The target is elongation factor Ts, possibly a single domain of it, and the binder is a 115-residue nanobody. Both chains are numbered sequentially, without an antibody numbering scheme.

Target sequence: MKDLDKIKMLRESTSLGISDCKNALKESDGDFSKALELLKKKGISVMEKKKGRTASQGLIEAYIHFGGNLGAMVEVNCETDFVAKTEVFKRFVKDLAMHVAAASPKYLDKNEIKEDELKNVSDADEYIKETCLLKQAFVKDNSRTIEDYLHEVVSQTGENVVIKRFVRYSLGE

Starting nanobody: QVQLVESGGGLVQAGGSLRLSCAASGFTNRPAIMAWYRQAPGKEREWVAAIIVVHGRTKYADSVKGRFTISRDNAKNTVYLQMNSLKPEDTAVYYCYVFTGDDYWGQGTQVTVSA

The two are predicted to dock like this:
């Protein structure tokens, strides 16, 4: 009874298959938080398996914040124009542009941070979460990171999906 | 339900100071941007100052740099605007603004700066 509800919530949170969610919950002795963490690692493995596929289709989207004082533009690639036209993909790209404008990331991921920059911060883990797009909590749903959201899109579309680049402008910078 | 409660507006002589407050509550997600806007009679609403919450950095319109200070009480989601060296040109309705992926506006508070 409760396990069925947990499985449904795990599927909704991770977009992984029902068998994977059942196995993760079983492996975690019914602990939802542990099962969710195992499934996030599995979603990373699925994404890694699709990594390297050519992704030359996609969408460019812009977001201008109210009053025109902040804006962002993002490019997200996928493998086919079919996926580029899906509501799942379009929504992700639109959400990503708005998120970049609002959350001011410096880098896509932690591998772009120079080693000496990390040595100069008091809390490297916090700095990564503040500055790296993939590690930021999504502004409209703080329960997941942008990386979590990206993994959901990869799972739902079955294609390699890549955040190619982003820019952010703030008036007077 | 989201609530923005503004206070601190009023009439002040040129050169004087005011401190605006905005208590923000009822948000499910952490505010991403907290800001002040203003609208003078016959003009469009314009940005004055903002905090990008993820790193706490502040930004100011050129017209208020050095005179206004935006600040935030992290524990209470309260944002302040300290306005010093006020000029008649600063006369406007001042609006508190919060962004969480959705836009939220206060009702506005009148600031009038007499010559």
């Amino acid at each position: 009874m409760k396990d069925l509800d947990k499985i449904k919530m795990l599927r909704e949170s991770t977009s992984l298959g029902i068998s994977d969610c059942k196995n993760a919950l079983k492996e975690s002795d019914g602990d939802f938080s542990k099962a969710l963490e195992l499934l996030k690692k599995k979603g990373i493995s699925v994404m890694e398996k699709k990594k390297g596929r050519t992704a030359s289709q996609g969408l460019i989207e812009a977001y201008i914040h109210f009053g025109g004082n902040l804006g962002a533009m993002v490019e997200v690639n996928c493998e086919t124009d079919f996926v580029a036209k899906t509501e799942v993909f379009k929504r992700f790209v639109k959400d990503l542009a708005m998120h970049v404008a609002a959350a001011s990331p410096k880098y896509l991921d932690k591998n772009e941070i120079k080693e000496d920059e990390l040595k100069n911060v008091s809390d490297a883990d916090e700095y990564i979460k503040e500055t790296c797009l993939l590690k930021q909590a999504f502004v409209k749903d703080n329960s997941r990171t942008i990386e979590d959201y990206l993994h959901e899109v990869v799972s739902q579309t079955g294609e390699n999906v890549v955040i190619k680049r982003f820019v952010r402008y703030s008036l007077g910078e | 339900q989201v609530q923005l409660v503004e206070s601190g507006g009023g009439l002040v002589q040129a050169g004087g100071s005011l401190r605006l407050s905005c208590a923000a509550s009822g948000f499910t997600n952490r505010p991403a941007i907290m800001a002040w806007y203003r609208q003078a009679p016959g003009k469009e609403r314009e940005w004055v100052a903002a905090i990008i919450v993820v790193h706490g950095r502040t930004k100011y319109a050129d017209s208020v740099k050095g005179r206004f200070t935006i600040s935030r009480d992290n524990a209470k989601n309260t944002v302040y605007l300290q306005m010093n060296s006020l000029k008649p040109e600063d006369t406007a309705v001042y609006y508190c603004y919060v962004f969480t992926g959705d836009d939220y506006w206060g009702q506005g508070t009148q600031v009038t700066v007499s010559a």

Nothing here has been tested at the bench: the structures and all changes in binding come from computation.

In the starting design, the nanobody's CDR1 lies against the target loop running from V139 to N142. CDR2 reaches target A103, S104, E130 and E173. Binder I33 and F99 both rest on target H65 and A102, Y97 hydrogen-bonds to that same histidine, and framework residues Y37 and W105 meet target F66. This is the initial working design, the one to which mutations are added and against which they are judged.

## Design 1: G101A

What is G101A likely to do to binding? It is predicted to diminish it sharply. Binder G101, in CDR3, only grazes target M98 and K140, and the alanine variant cannot be placed reliably on the target. Such slight contacts do not explain the loss. Perhaps the loop needs a backbone shape that glycine adopts easily, or has no room for a side chain.

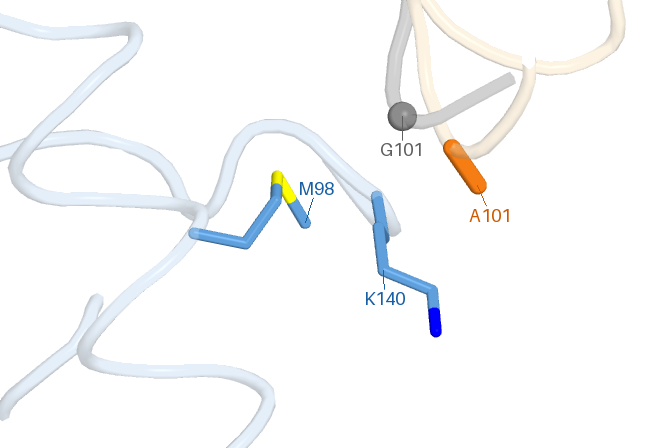
G101A beside target M98 and K140, with the old side chain gray, the new one orange and target residues blue. In every panel, a dashed line is a polar contact in that particular model; the text counts only contacts that most of the models share.

## Design 2: V54P

Does the V54P variant retain less affinity than the working design? Yes, far less is predicted. Binder V54, in CDR2, leans on target A103 and E130. With proline, no dependable binding arrangement emerges. Proline restricts the backbone and lacks an amide hydrogen, so it may distort the loop.

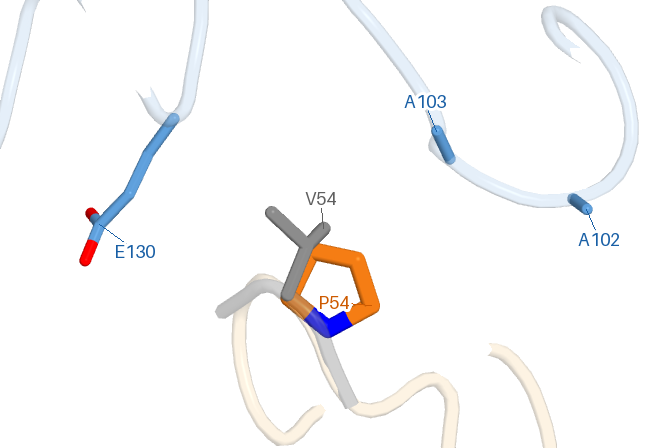
V54P near target A102, A103 and E130.

## Design 3: I33V+Y97P

Is I33V+Y97P likely to gain or lose affinity? It is expected to lose a great deal, and its position on the target becomes uncertain. Binder I33, in CDR1, contacts target H65 and A102, while Y97, at the base of CDR3, hydrogen-bonds to H65. The pair shortens one side chain and removes the other's hydrogen-bonding group, but this design cannot separate their effects.

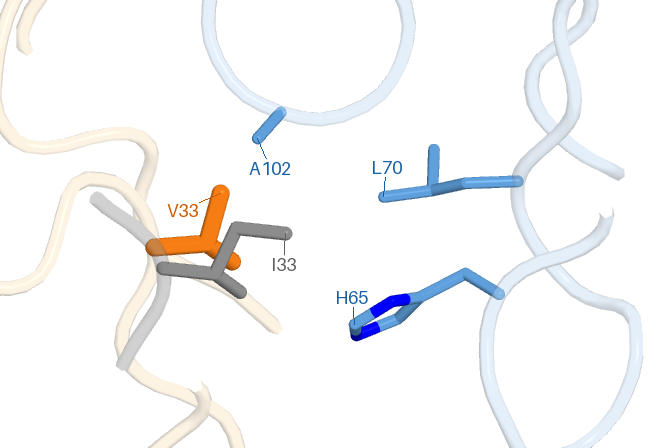
I33V with target H65, L70 and A102, overlaid on the working design's pose.

## Design 4: F99P

True or false: would F99P boost affinity? False; predicted affinity falls steeply. Binder F99, in CDR3, sits against target H65, M98 and A102, bridging a loop and a helix. The proline variant finds no convincing fit, plausibly because its small ring cannot fill that space and also constrains the backbone.

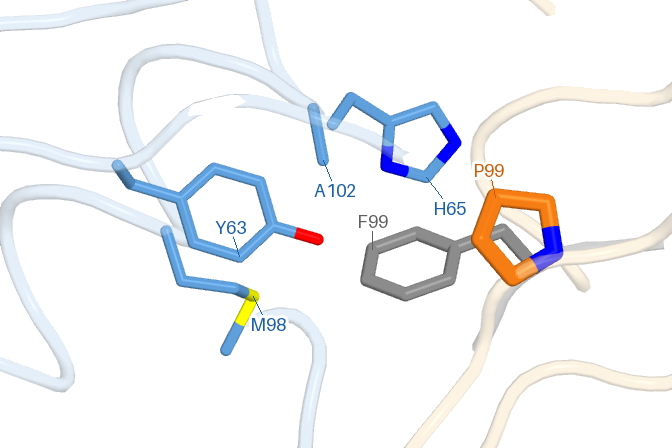
F99P with target Y63, H65, M98 and A102, overlaid on the working design's pose.

## Design 5: G101D

How is G101D likely to affect binding? It should weaken it greatly, according to the prediction. Target K140, which the glycine brushes, might seem a partner for aspartate, yet no reliable complex forms. The similar result with alanine suggests that having a side chain here matters more than its charge.

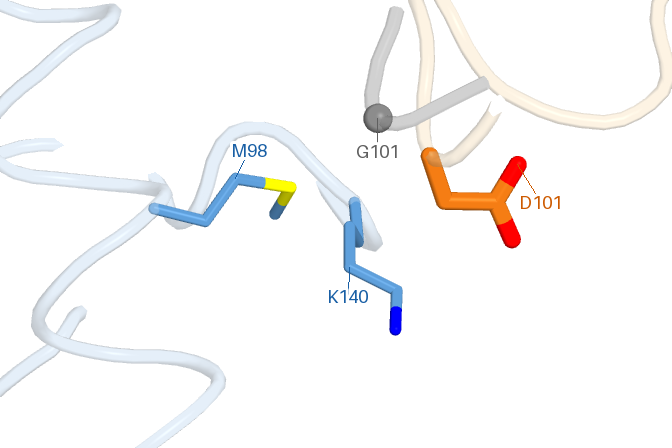
G101D beside target M98 and K140.

## Design 6: I33V

Does I33V alone leave the nanobody with less affinity? Yes, it is predicted to retain less. Valine keeps the contact with target A102 but exchanges H65 for F66. Being one carbon shorter, it probably fills the site less well. The loss is smaller than with I33V+Y97P, which suggests the proline added to that decline.

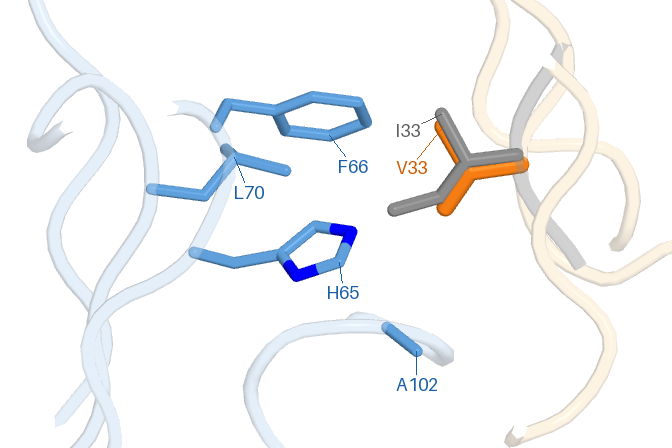
I33V among target H65, F66, L70 and A102.

## Design 7: K59P

Should K59P gain or lose affinity? It is predicted to gain. Binder K59, in CDR2, lies against target E173 and forms a salt bridge with it. Proline gives up the bridge but touches both G172 and E173, while binder I33 and I52 newly reach target L70. Closer packing appears to outweigh a charge pair that water may already weaken. K59P joins the working design.

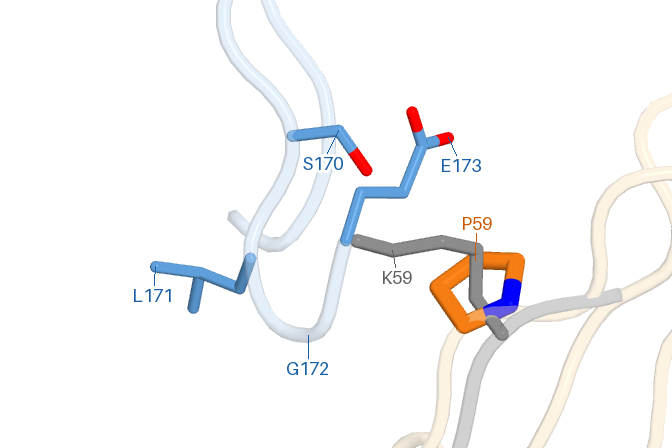
K59P beside target S170, L171, G172 and E173.

## Design 8: A32H+G101T

Is it true that A32H+G101T would raise affinity? No, computed affinity drops heavily. Binder A32, in CDR1, rests on target V139, and G101 skims M98 and K140. Both become larger, and the variant has no trustworthy placement. Earlier replacements of G101 make threonine a suspect, though the histidine could also contribute.

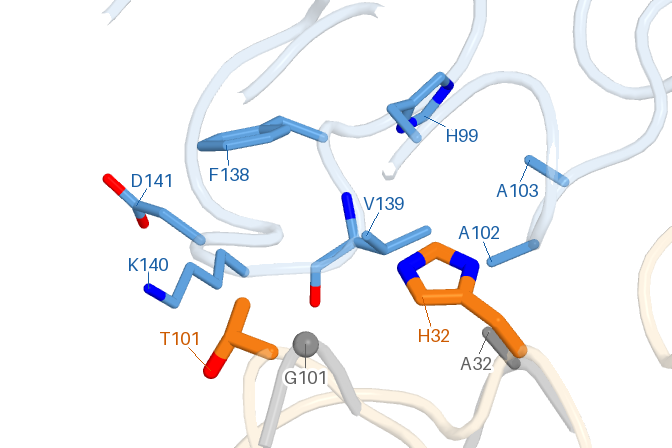
A32H+G101T near target H99, A102, A103 and F138 through D141, overlaid on the working design's pose.

## Design 9: N29Y+T100S

What would N29Y+T100S probably do to binding? The prediction is a large decrease, with the binding geometry left unresolved. Binder N29, in CDR1, hydrogen-bonds to the backbone of target K140 and N142 and nestles against D141 and N142. Binder T100, in CDR3, has only marginal contact with V139 and K140. Tyrosine is unlikely to reproduce the compact amide's bonds, but neither mutation is tested alone.

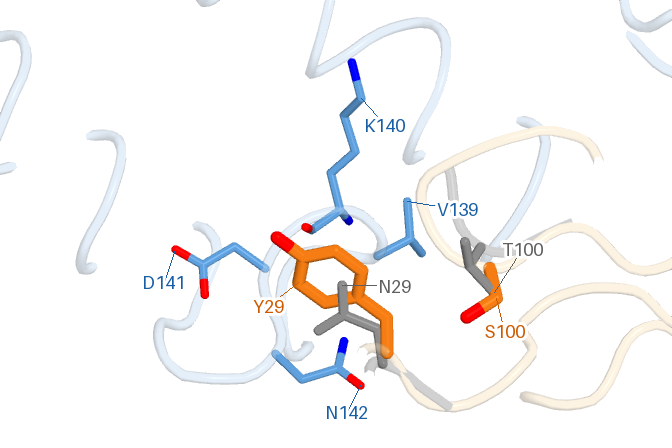
N29Y+T100S along target V139 through N142, overlaid on the working design's pose.

## Design 10: A32F

Does the A32F variant hold less affinity than the working design? Yes, much less in the model. Alanine's methyl group meets target V139, whereas the phenylalanine variant does not settle into a credible complex. A ring may simply be too large here, which would also fit the design containing A32H.

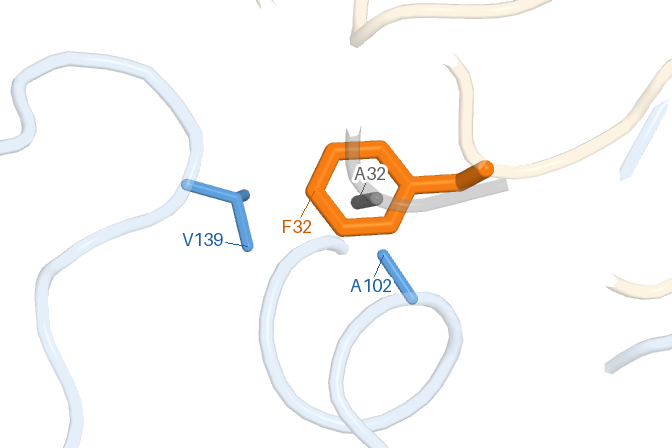
A32F near target A102 and V139.

## Design 11: Y97F

Is a gain or a loss of affinity more likely with Y97F? A large loss is predicted. Binder Y97 both lies against target H65 and hydrogen-bonds to it. Phenylalanine keeps the ring and removes only the hydroxyl, yet the docking becomes unreliable. That points to the hydrogen bond as an anchor, one that Y97P also lacks.

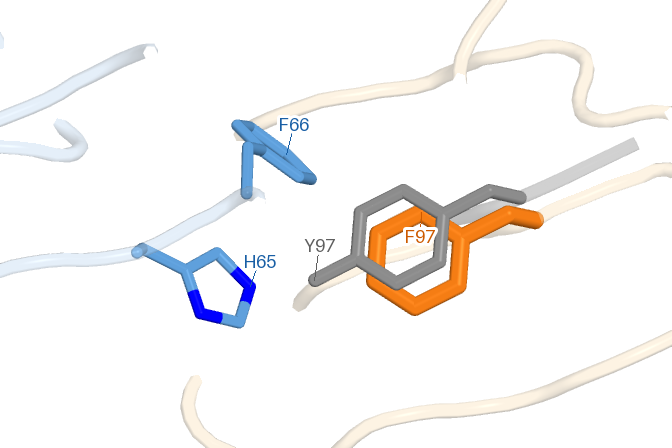
Y97F beside target H65 and F66.

## Design 12: R30L

True or false: would R30L strengthen binding? False; modelled affinity goes down substantially. Binder R30, in CDR1, hydrogen-bonds through its backbone to target N142. Leucine keeps that bond, and binder Y37 even gains one to target N69, so the contacts do not account for the result. A hydrophobic side chain may be poorly suited to this spot.

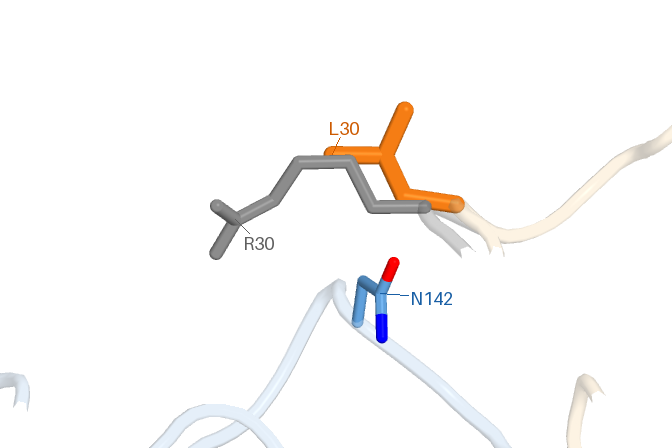
R30L next to target N142.

## Design 13: H55N+T100S

What effect is H55N+T100S likely to have on binding? It is expected to reduce it severely, and no clear binding mode remains. Binder H55, in CDR2, touches and hydrogen-bonds to target S104, while T100 sits at the fringe of V139 and K140. Asparagine may fail to match histidine's reach. However, T100S appears in both this design and N29Y+T100S, so it could underlie either loss.

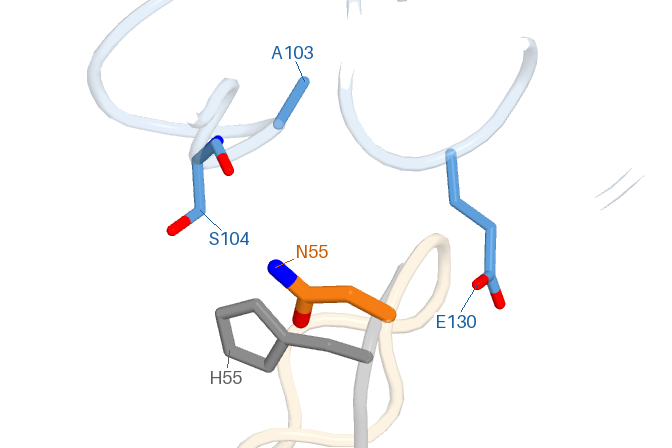
H55N near target A103, S104 and E130.

## Design 14: I52Y

Does the I52Y variant keep less affinity than the working design? No, it is predicted to hold more. Binder I52, in CDR2, contacts only target L70. Tyrosine preserves that contact, extends to E173 and hydrogen-bonds to S170, although binder I33 loses touch with L70. A ring tipped with a hydroxyl seems well matched to a hydrophobic patch with a polar rim. I52Y is carried forward alongside K59P.

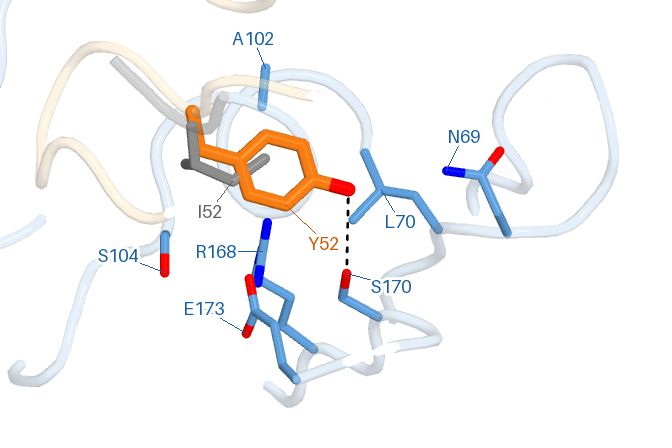
I52Y among target N69, L70, A102, S104, R168, S170 and E173.

## Design 15: R30N

Will R30N likely gain or lose affinity? Neither; predicted affinity stays about level. The backbone hydrogen bond to target N142 persists, and binder R45 picks up a contact with target F66. Set beside R30L, this suggests that polarity matters here while positive charge is dispensable. The working design keeps R30.

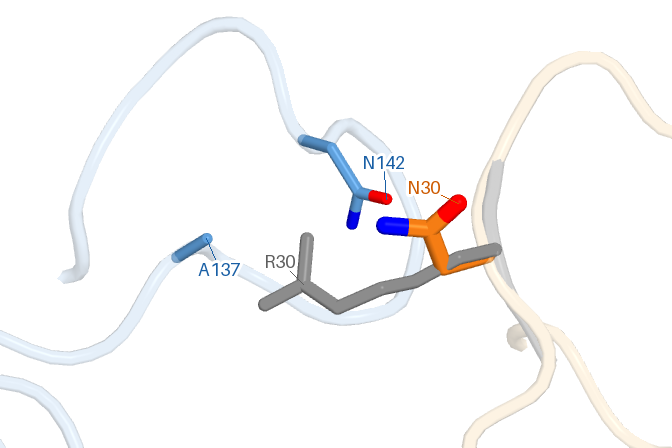
R30N near target A137 and N142.

## Design 16: V54Y+D103M

Is it true that V54Y+D103M would boost affinity? Yes, predicted affinity goes up. Binder V54 touches target A103 and E130. Tyrosine leaves E130, keeps A103, spreads across H99, Q136, A137 and V139, and hydrogen-bonds to the backbone of A137. In CDR3, binder D103 hardly reaches target H65, whereas methionine settles against F66, a natural partner for a nonpolar chain. Either mutation or both could supply the gain, and both enter the working design.

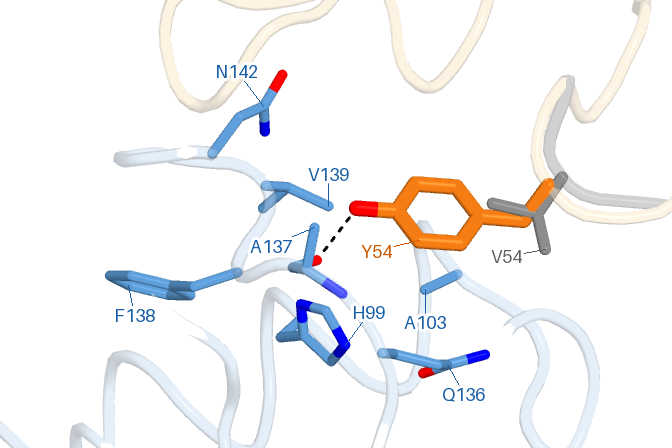
V54Y among target H99, A103, Q136 through V139, and N142.

## The resulting nanobody

The best design overall carries I52Y+V54Y+K59P+D103M. It is predicted to bind far better than the start, and its interface is modelled with confidence.

Final sequence: QVQLVESGGGLVQAGGSLRLSCAASGFTNRPAIMAWYRQAPGKEREWVAAIYVYHGRTPYADSVKGRFTISRDNAKNTVYLQMNSLKPEDTAVYYCYVFTGDMYWGQGTQVTVSA

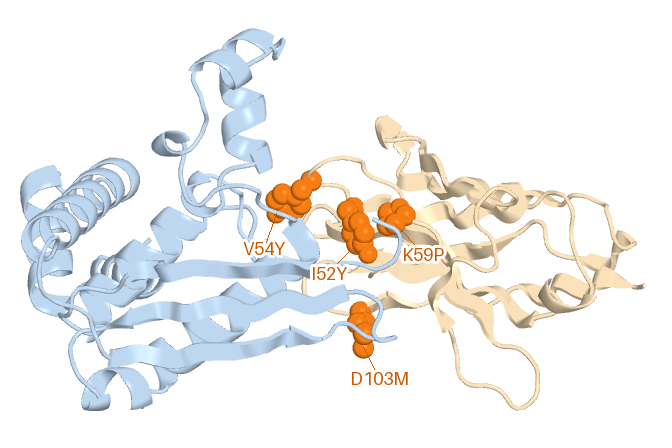
The final complex, with the target pale blue, the binder pale orange and the side chains that differ from the start shown as orange spheres.

## What this target wants

The predictions favor a well-filled core around target H65, M98 and A102, with isoleucine at binder position 33, phenylalanine at 99 and a hydroxyl-bearing tyrosine at 97. Beside it, target F66 is covered by binder Y37, W105 and M103.

In CDR2, they favor proline at 59 and tyrosine at 52, which joins target L70 to S170. Tyrosine at 54 links the target's helix to its A137 loop, though its benefit is seen only together with M103.

Near target V139 to N142, they favor small or polar residues: alanine at binder position 32, glycine at 101, and arginine or asparagine at 30. Binder N29, H55 and T100 are prudent to keep, although each was changed only as part of a pair. The changes to avoid are bulk at 32, a side chain at 101, leucine at 30, valine at 33, loss of the hydroxyl at 97, and proline at 54 or 99.